User: What surface of the target does this nanobody cover? The target is PurS, a subunit of phosphoribosylformylglycinamidine synthase from Methanobacteriales.

Target sequence: MKFMVEVRIRLKKGMLNPEAATIERALALLGYEVEDTDTTDVITFTMDEDSLEAVEREVEDMCQRLLCNPVIHDYDVSINEMEG

Starting nanobody: QVQLVESGGGLVQTGDSLRLSCAASGRSISDYNLGWFRQAPGKERELVAAITSSGRITYYADFAKGRFTISRDNAKNMLYLRMSSLKPEDTAVYYCAAADASLLTLSVEEYEYWGQGTQVTVSS

Folding the sequences together gives this model.
Amino acid sequence: MKFMVEVRIRLKKGMLNPEAATIERALALLGYEVEDTDTTDVITFTMDEDSLEAVEREVEDMCQRLLCNPVIHDYDVSINEMEG
Amino acid sequence: QVQLVESGGGLVQTGDSLRLSCAASGRSISDYNLGWFRQAPGKERELVAAITSSGRITYYADFAKGRFTISRDNAKNMLYLRMSSLKPEDTAVYYCAAADASLLTLSVEEYEYWGQGTQVTVSS
């Protein structure tokens, strides 16, 4: 079975986000006043696995070992079965 | 034992949005993976969407992709399904279900607890 996976990654609440702070400052210099600027990384891919359980297990492992740092990141995963 | 009660169904028109709710009682849903299933007349009950106990992982059937959003609020003991861009094909009884499992499952047989269902009817 083929699955589409979306992983959304952002810093935990309370963590400093220098990229967001830089963007917010730059916007202010251009005359745009915004608040609560944040960034989210979205990583998408497909997997061919025998079951949803296999996808779930492997994606969690990817997040814990490579895609995220669980100490500083929050993440969520959306999985869709693709028609073959 | 956990008891599940769905609400929010009704008659709507094609293109409308609708939000289903599932209230749980008897036990915290934080121990359960949860799912929404639907059953149209003469058809088998099918999974619409599922969500892990933590809320971190969600699954959507192909027909729900991009139109439906599953979410949970463990503090309020609630499960939700926000449905948008509804079609006549979405007409069915929608069921909330819970499974005491570590991983999400597509299998109806793995869901131990079920609500009574709420009717959603989408007119053309």

Reply: It covers a strand, around target Tyr75 to Glu81, and the neighbouring helix, which carries Leu52, Glu53 and Glu56. The binder's CDR2 pairs with the strand through backbone hydrogen bonds, while CDR3 rests on the helix. Numbering is sequential along each chain, with no antibody scheme. All structures and binding effects here are computed, not measured.

User: Taking the best design so far as the baseline each time, what's the verdict on R56Y+L104R?

Reply: Very unfavorable: predicted binding is far weaker. In the baseline, binder Arg56 lies against target Tyr75, and binder Leu104 against target Leu52 and Glu56. The variant has no reliable pose, so neither swap can be singled out.

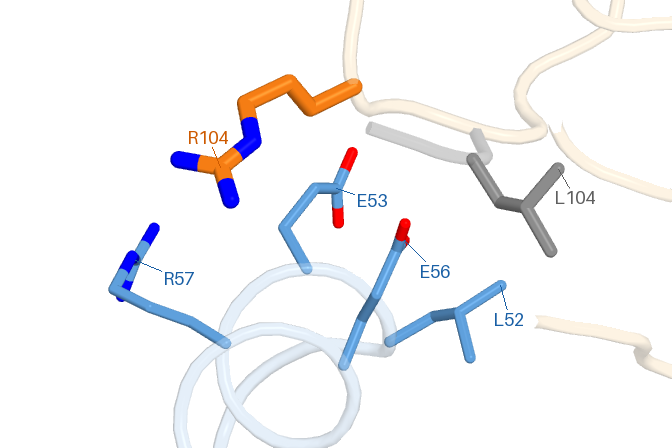
L104R is overlaid on the baseline pose near target Leu52, Glu53, Glu56 and Arg57, with the old side chain gray, the new orange and the target blue. These views use one predicted model apiece and draw its polar contacts as dashes; some don't hold up in repeat predictions, and the text doesn't count them.

User: With R56L alone, is binding tightened or loosened?

Reply: Greatly loosened, by the look of the prediction, and again the pose is uncertain. Leucine could in principle keep the backbone bond to target Val77, so arginine's reach or charge probably matters on this acidic surface.

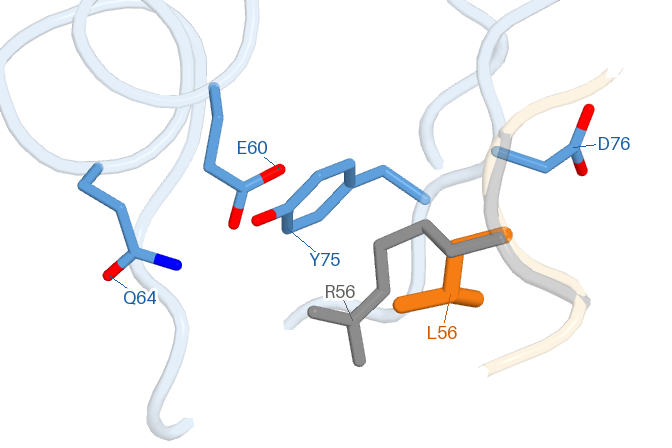
R56L is overlaid on the baseline pose near target Glu60, Gln64, Tyr75 and Asp76.

User: What does L106R do to the strength of the complex?

Reply: It strengthens the modelled complex and becomes the baseline. This CDR3 position still touches target Leu52, but now also forms a salt bridge with target Glu81, the likely source of the gain. Binder Thr105 adds a hydrogen bond to target Glu53, while binder Tyr59 loses touch with target Asn80.

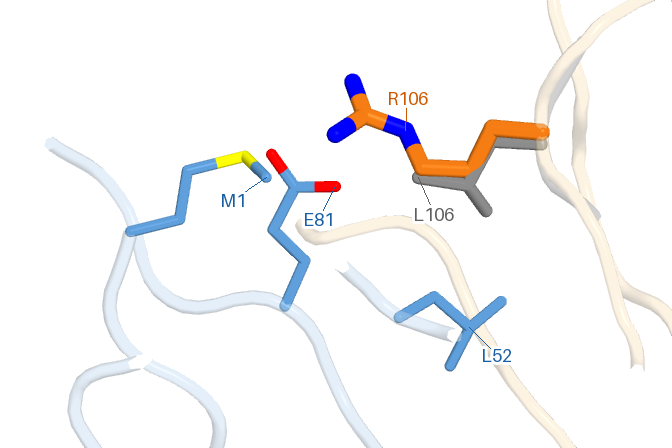
L106R is shown with target Met1, Leu52 and Glu81.

User: How does D100S+R106K fare against the baseline?

Reply: It is predicted to fare better, and both swaps carry forward. Binder Lys106 keeps arginine's contacts with target Leu52 and Glu81, and CDR3 position 100 has no lasting contact either way. Shedding a negative charge near an acidic target might help, but the contacts don't explain the gain or assign it to either swap.

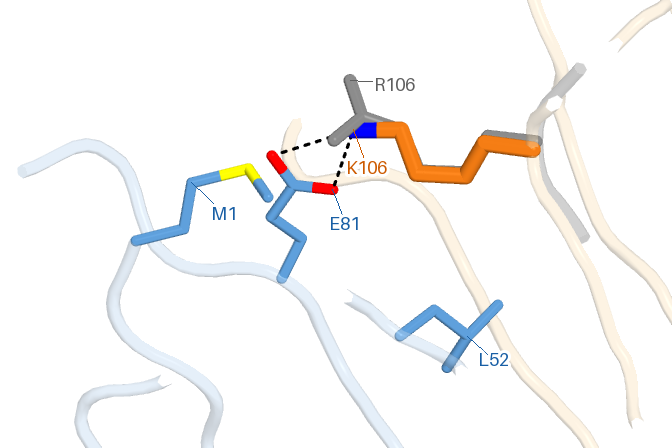
R106K is shown with target Met1, Leu52 and Glu81.

User: Would I57Y improve our hit?

Reply: Yes, a predicted improvement, making it the new baseline. In CDR2, Ile57 touches target Glu56, Val77 and Ile79. Tyrosine gives up Ile79 but reaches Val59 and Glu60 on the target helix, hydrogen bonding to both the side chain and backbone of Glu60. A ring with a polar tip seems well suited to this partly greasy, partly acidic site. Binder Arg56 also gains a hydrogen bond to target Tyr75, though binder Leu104 stops packing against target Glu56.

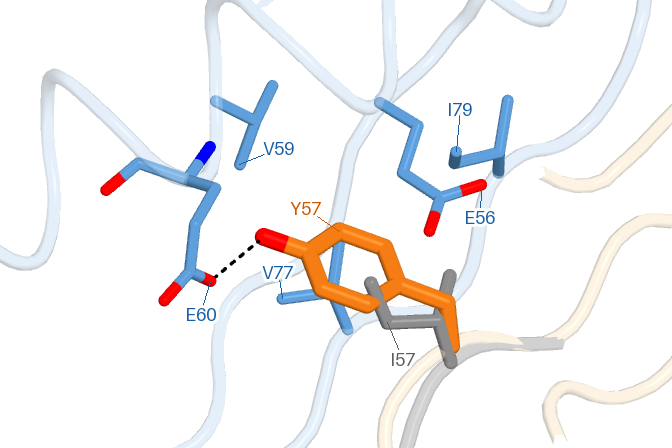
I57Y is shown with target Glu56, Val59, Glu60, Val77 and Ile79.

User: Does Y59R+T105V bind more tightly than the baseline?

Reply: No; computed binding is far weaker, with no dependable pose. Binder Tyr59 lies against target Leu52 and hydrogen bonds to Glu81, while binder Thr105 bonds to target Glu53. The swaps remove both hydroxyls and an aromatic ring, and either change could be responsible.

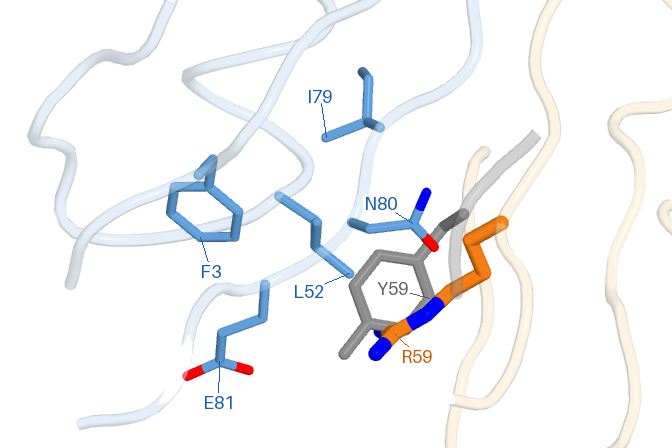
Y59R is shown with target Phe3, Leu52, Ile79, Asn80 and Glu81.

User: What's the verdict on S102A?

Reply: Indifferent: no real change is predicted, so the baseline stays. Serine and alanine at this CDR3 position both only graze target Glu56, suggesting the hydroxyl adds little. Binder Lys65 loses contact with target Asn80 at no apparent cost.

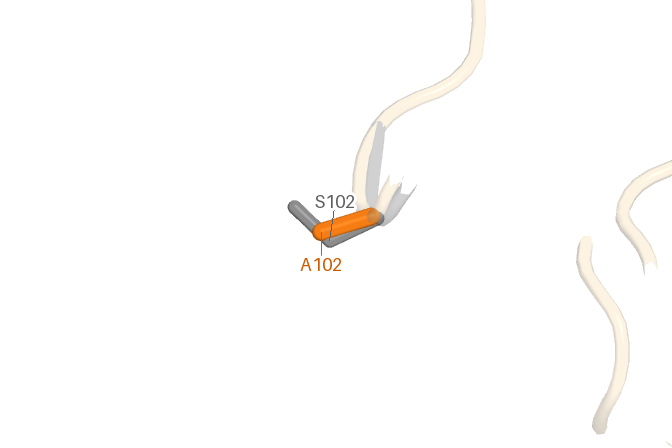
S102A is shown, with no target residue near enough to draw.

User: Does L103Y tighten or loosen binding?

Reply: Seemingly neither, in the model, and it isn't kept. Binder Leu103 rests on target Glu53 and Glu56, and tyrosine extends that contact to target Arg57. This charged helix face appears to accept a larger side chain without rewarding it.

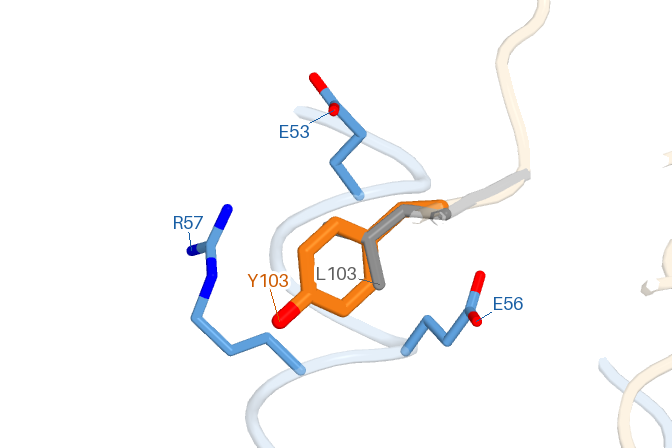
L103Y is shown with target Glu53, Glu56 and Arg57.

User: What does Y57L do to the complex?

Reply: It sharply weakens predicted binding. Leucine touches target Glu56, Val77 and Ile79, as the original isoleucine does, but loses Val59 and both hydrogen bonds to Glu60. Binder Arg56 also loses a bond to target Tyr75, and binder Leu104 shifts from target Leu52 toward Glu56. Nonpolar bulk alone seems a poor substitute for tyrosine.

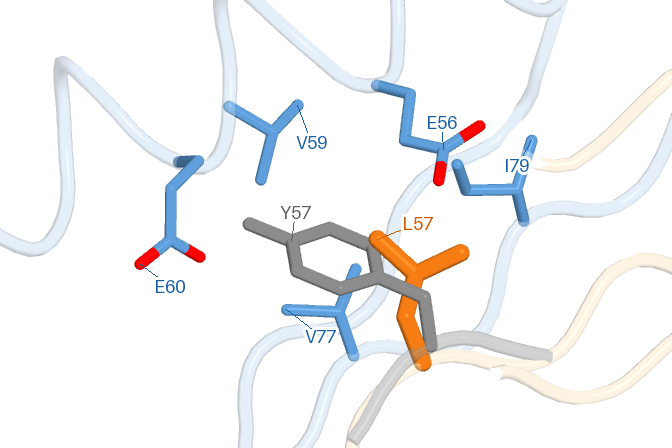
Y57L is shown with target Glu56, Val59, Glu60, Val77 and Ile79.

User: How does T58Y+T105S compare with the baseline?

Reply: It is expected to fare worse. Binder Tyr58 keeps the backbone pairing with target Val77 and Ile79 and adds contact with Asp76, but loses threonine's side-chain bond to the Val77 backbone. Binder Ser105 still bonds to target Glu53 but no longer packs against it. Either loss could account for the decline.

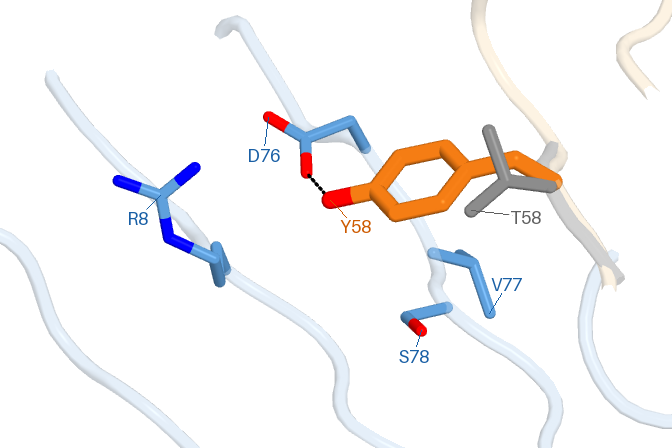
T58Y is shown with target Arg8, Asp76, Val77 and Ser78.

User: Would R56V+Y57H be an improvement?

Reply: No, it is a large predicted setback, and no trustworthy pose emerges. Valine cannot make the side-chain hydrogen bonds from binder Arg56 to target Tyr75, and histidine may be too short to bond with target Glu60. Their separate effects are unknown.

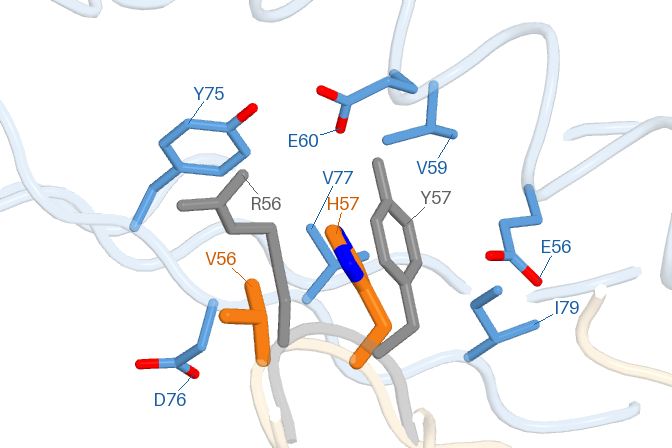
R56V+Y57H is overlaid on the baseline pose near target Glu56, Val59, Glu60, Tyr75, Asp76, Val77 and Ile79.

User: Does the Y57S variant bind more tightly?

Reply: No; modelled binding is much weaker. Serine only brushes target Glu56 and Val77, losing Val59 and Glu60, although binder Leu104 regains its packing against target Glu56. A hydroxyl apparently helps little without a ring to fill the space and carry it to Glu60.

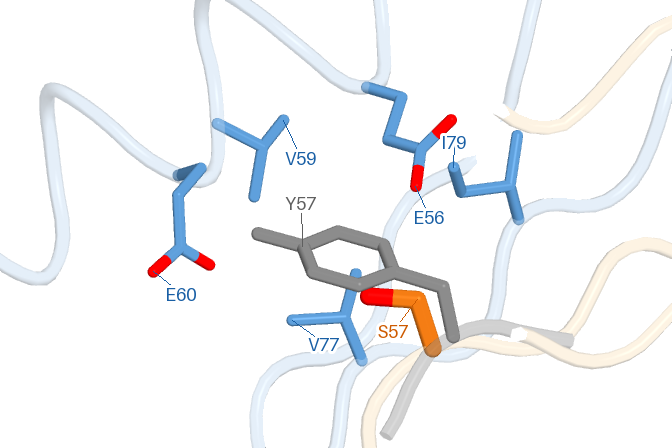
Y57S is shown with target Glu56, Val59, Glu60, Val77 and Ile79.

User: What's the verdict on L104Y?

Reply: Strongly unfavorable in the prediction. Tyrosine touches target Leu52 and Glu56, but the backbone hydrogen bond that binder Leu104 makes to Glu56 disappears. Binder Leu103 also loses target Glu56, binder Thr105 its bond to target Glu53, and binder Asp62 its contact with target Glu83. The larger ring may unseat CDR3.

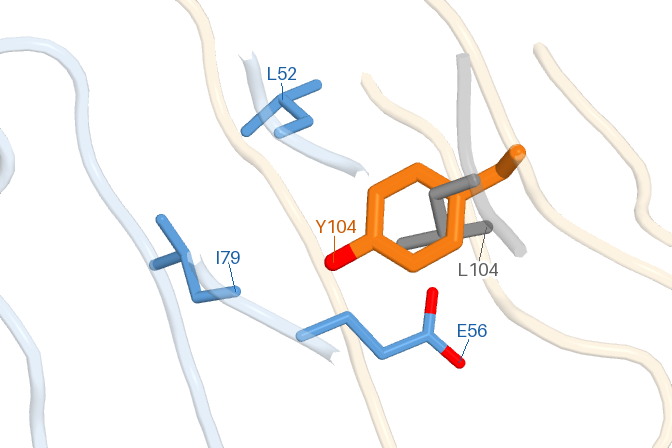
L104Y is shown with target Leu52, Glu56 and Ile79.

User: With Y59S, is binding tightened or loosened?

Reply: Much loosened, going by the model. Serine bonds to the backbone of target Ile79 but gives up tyrosine's contacts with Leu52 and Glu81. Next door, binder Tyr60 trades its backbone pairing with target Ile79 and Glu81 for a bond to Asn80. The ring probably both links helix to strand and steadies that pairing.

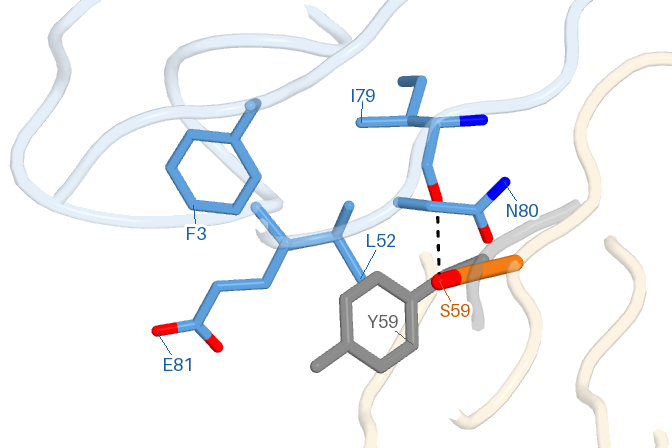
Y59S is shown with target Phe3, Leu52, Ile79, Asn80 and Glu81.

User: What does L104P do to the strength of the complex?

Reply: It weakens the computed complex greatly. Proline only skims target Leu52, Glu53 and Glu56, and it has no backbone NH to donate to Glu56. Binder Leu103 and Thr105 lose helix contacts too, suggesting that the disturbance spreads along the loop.

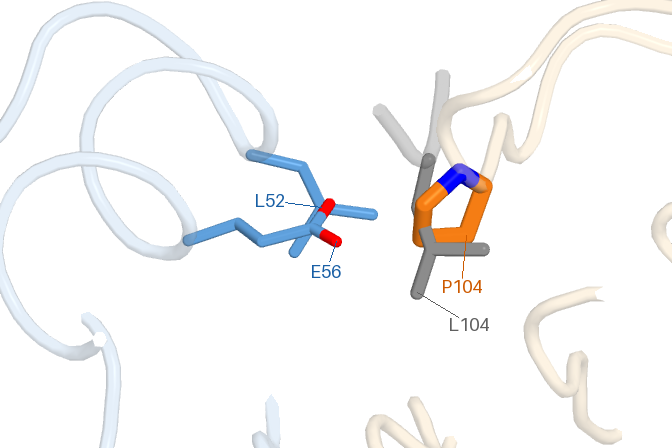
L104P is shown with target Leu52 and Glu56.

User: How does R56Q+L104Q fare?

Reply: Far worse, as predicted against the baseline. Binder Gln56 keeps most of arginine's contacts but loses the charge and the bond to the side chain of target Tyr75. Binder Gln104 leaves target Leu52 and Glu56 and just grazes Glu53, while binder Leu103 comes off the helix. The larger disruption is around 104, though both swaps may contribute.

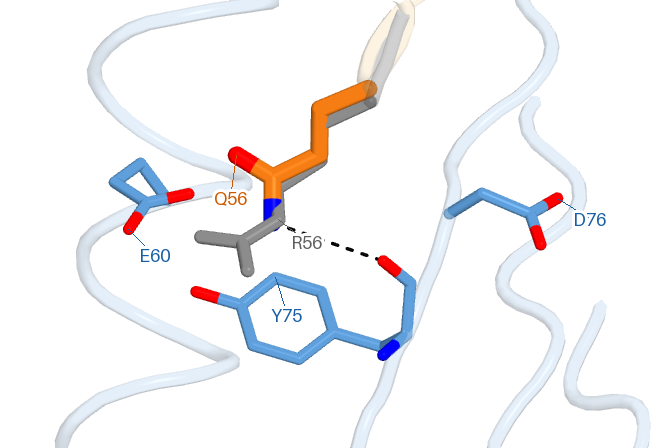
R56Q is shown with target Glu60, Tyr75 and Asp76.

User: Would L104N improve on the baseline?

Reply: No, the prediction is a major setback. Asparagine is close to leucine in size, yet it holds no stable contact with the target. Binder Thr105 loses its bond to target Glu53, and binder Tyr57 its packing on target Glu60. Together with the tyrosine and proline results, this suggests that position 104 needs both leucine's shape and its nonpolar surface.

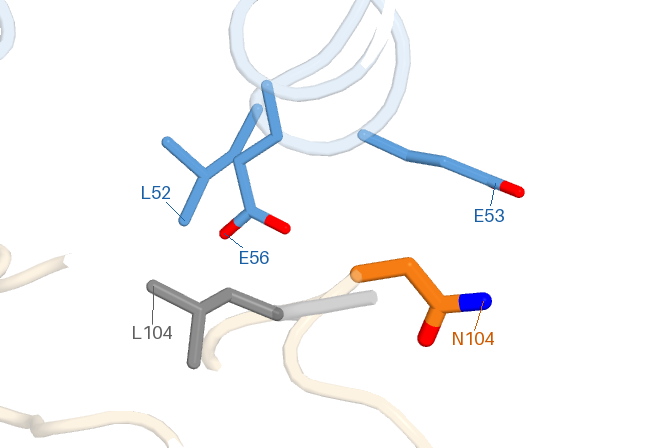
L104N is shown with target Leu52, Glu53 and Glu56.

User: Does Y57R bind more tightly than the baseline?

Reply: No; binding is predicted to be far weaker, and the pose is unresolved. A positive charge might seem to suit target Glu56 and Glu60, but arginine probably cannot reproduce the ring's fit against Val59 and Val77.

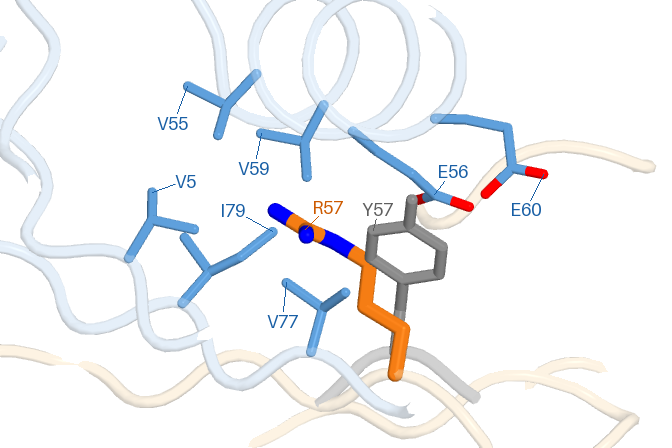
Y57R is overlaid on the baseline pose near target Val5, Val55, Glu56, Val59, Glu60, Val77 and Ile79.

User: Which design comes out best overall?

Reply: The one carrying I57Y+D100S+L106K relative to the start. Its predicted binding is far better, and its interface is modelled with confidence.

Final sequence: QVQLVESGGGLVQTGDSLRLSCAASGRSISDYNLGWFRQAPGKERELVAAITSSGRYTYYADFAKGRFTISRDNAKNMLYLRMSSLKPEDTAVYYCAAASASLLTKSVEEYEYWGQGTQVTVSS

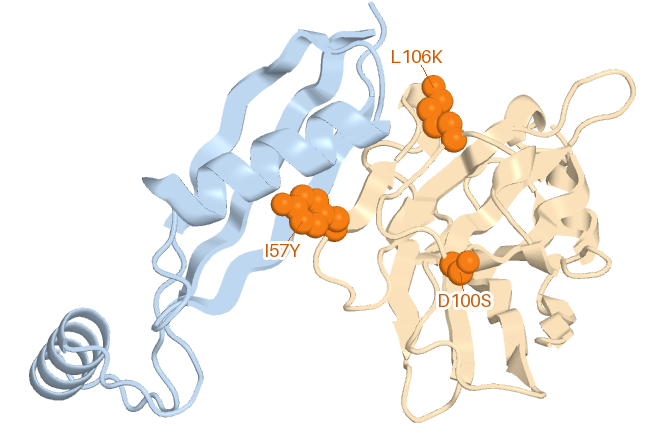
The final complex shows the target in pale blue, the binder in pale orange and the changed side chains as orange spheres.

User: So what does this target want from a binder?

Reply: The predictions favor a binder that pairs its backbone with the target strand at Val77, Ile79 and Glu81 while gripping the adjacent helix. In CDR2, that means Arg56 against target Tyr75, and tyrosines at 57 and 59, whose rings cover nonpolar residues while their hydroxyls reach target Glu60 and Glu81. In CDR3, they favor Leu104 against target Leu52 and a positive side chain at 106 for target Glu81.

Binder positions 102 and 103 tolerate the swaps tried. The support for Ser100, Thr58 and Thr105, and for lysine over arginine at 106, comes only from paired swaps. The predictions argue against replacing binder Arg56, giving up either tyrosine, or putting a bulky, polar or proline residue at 104. Despite the acidic surface, they favor added positive charge only where it preserves the packing, as at 106.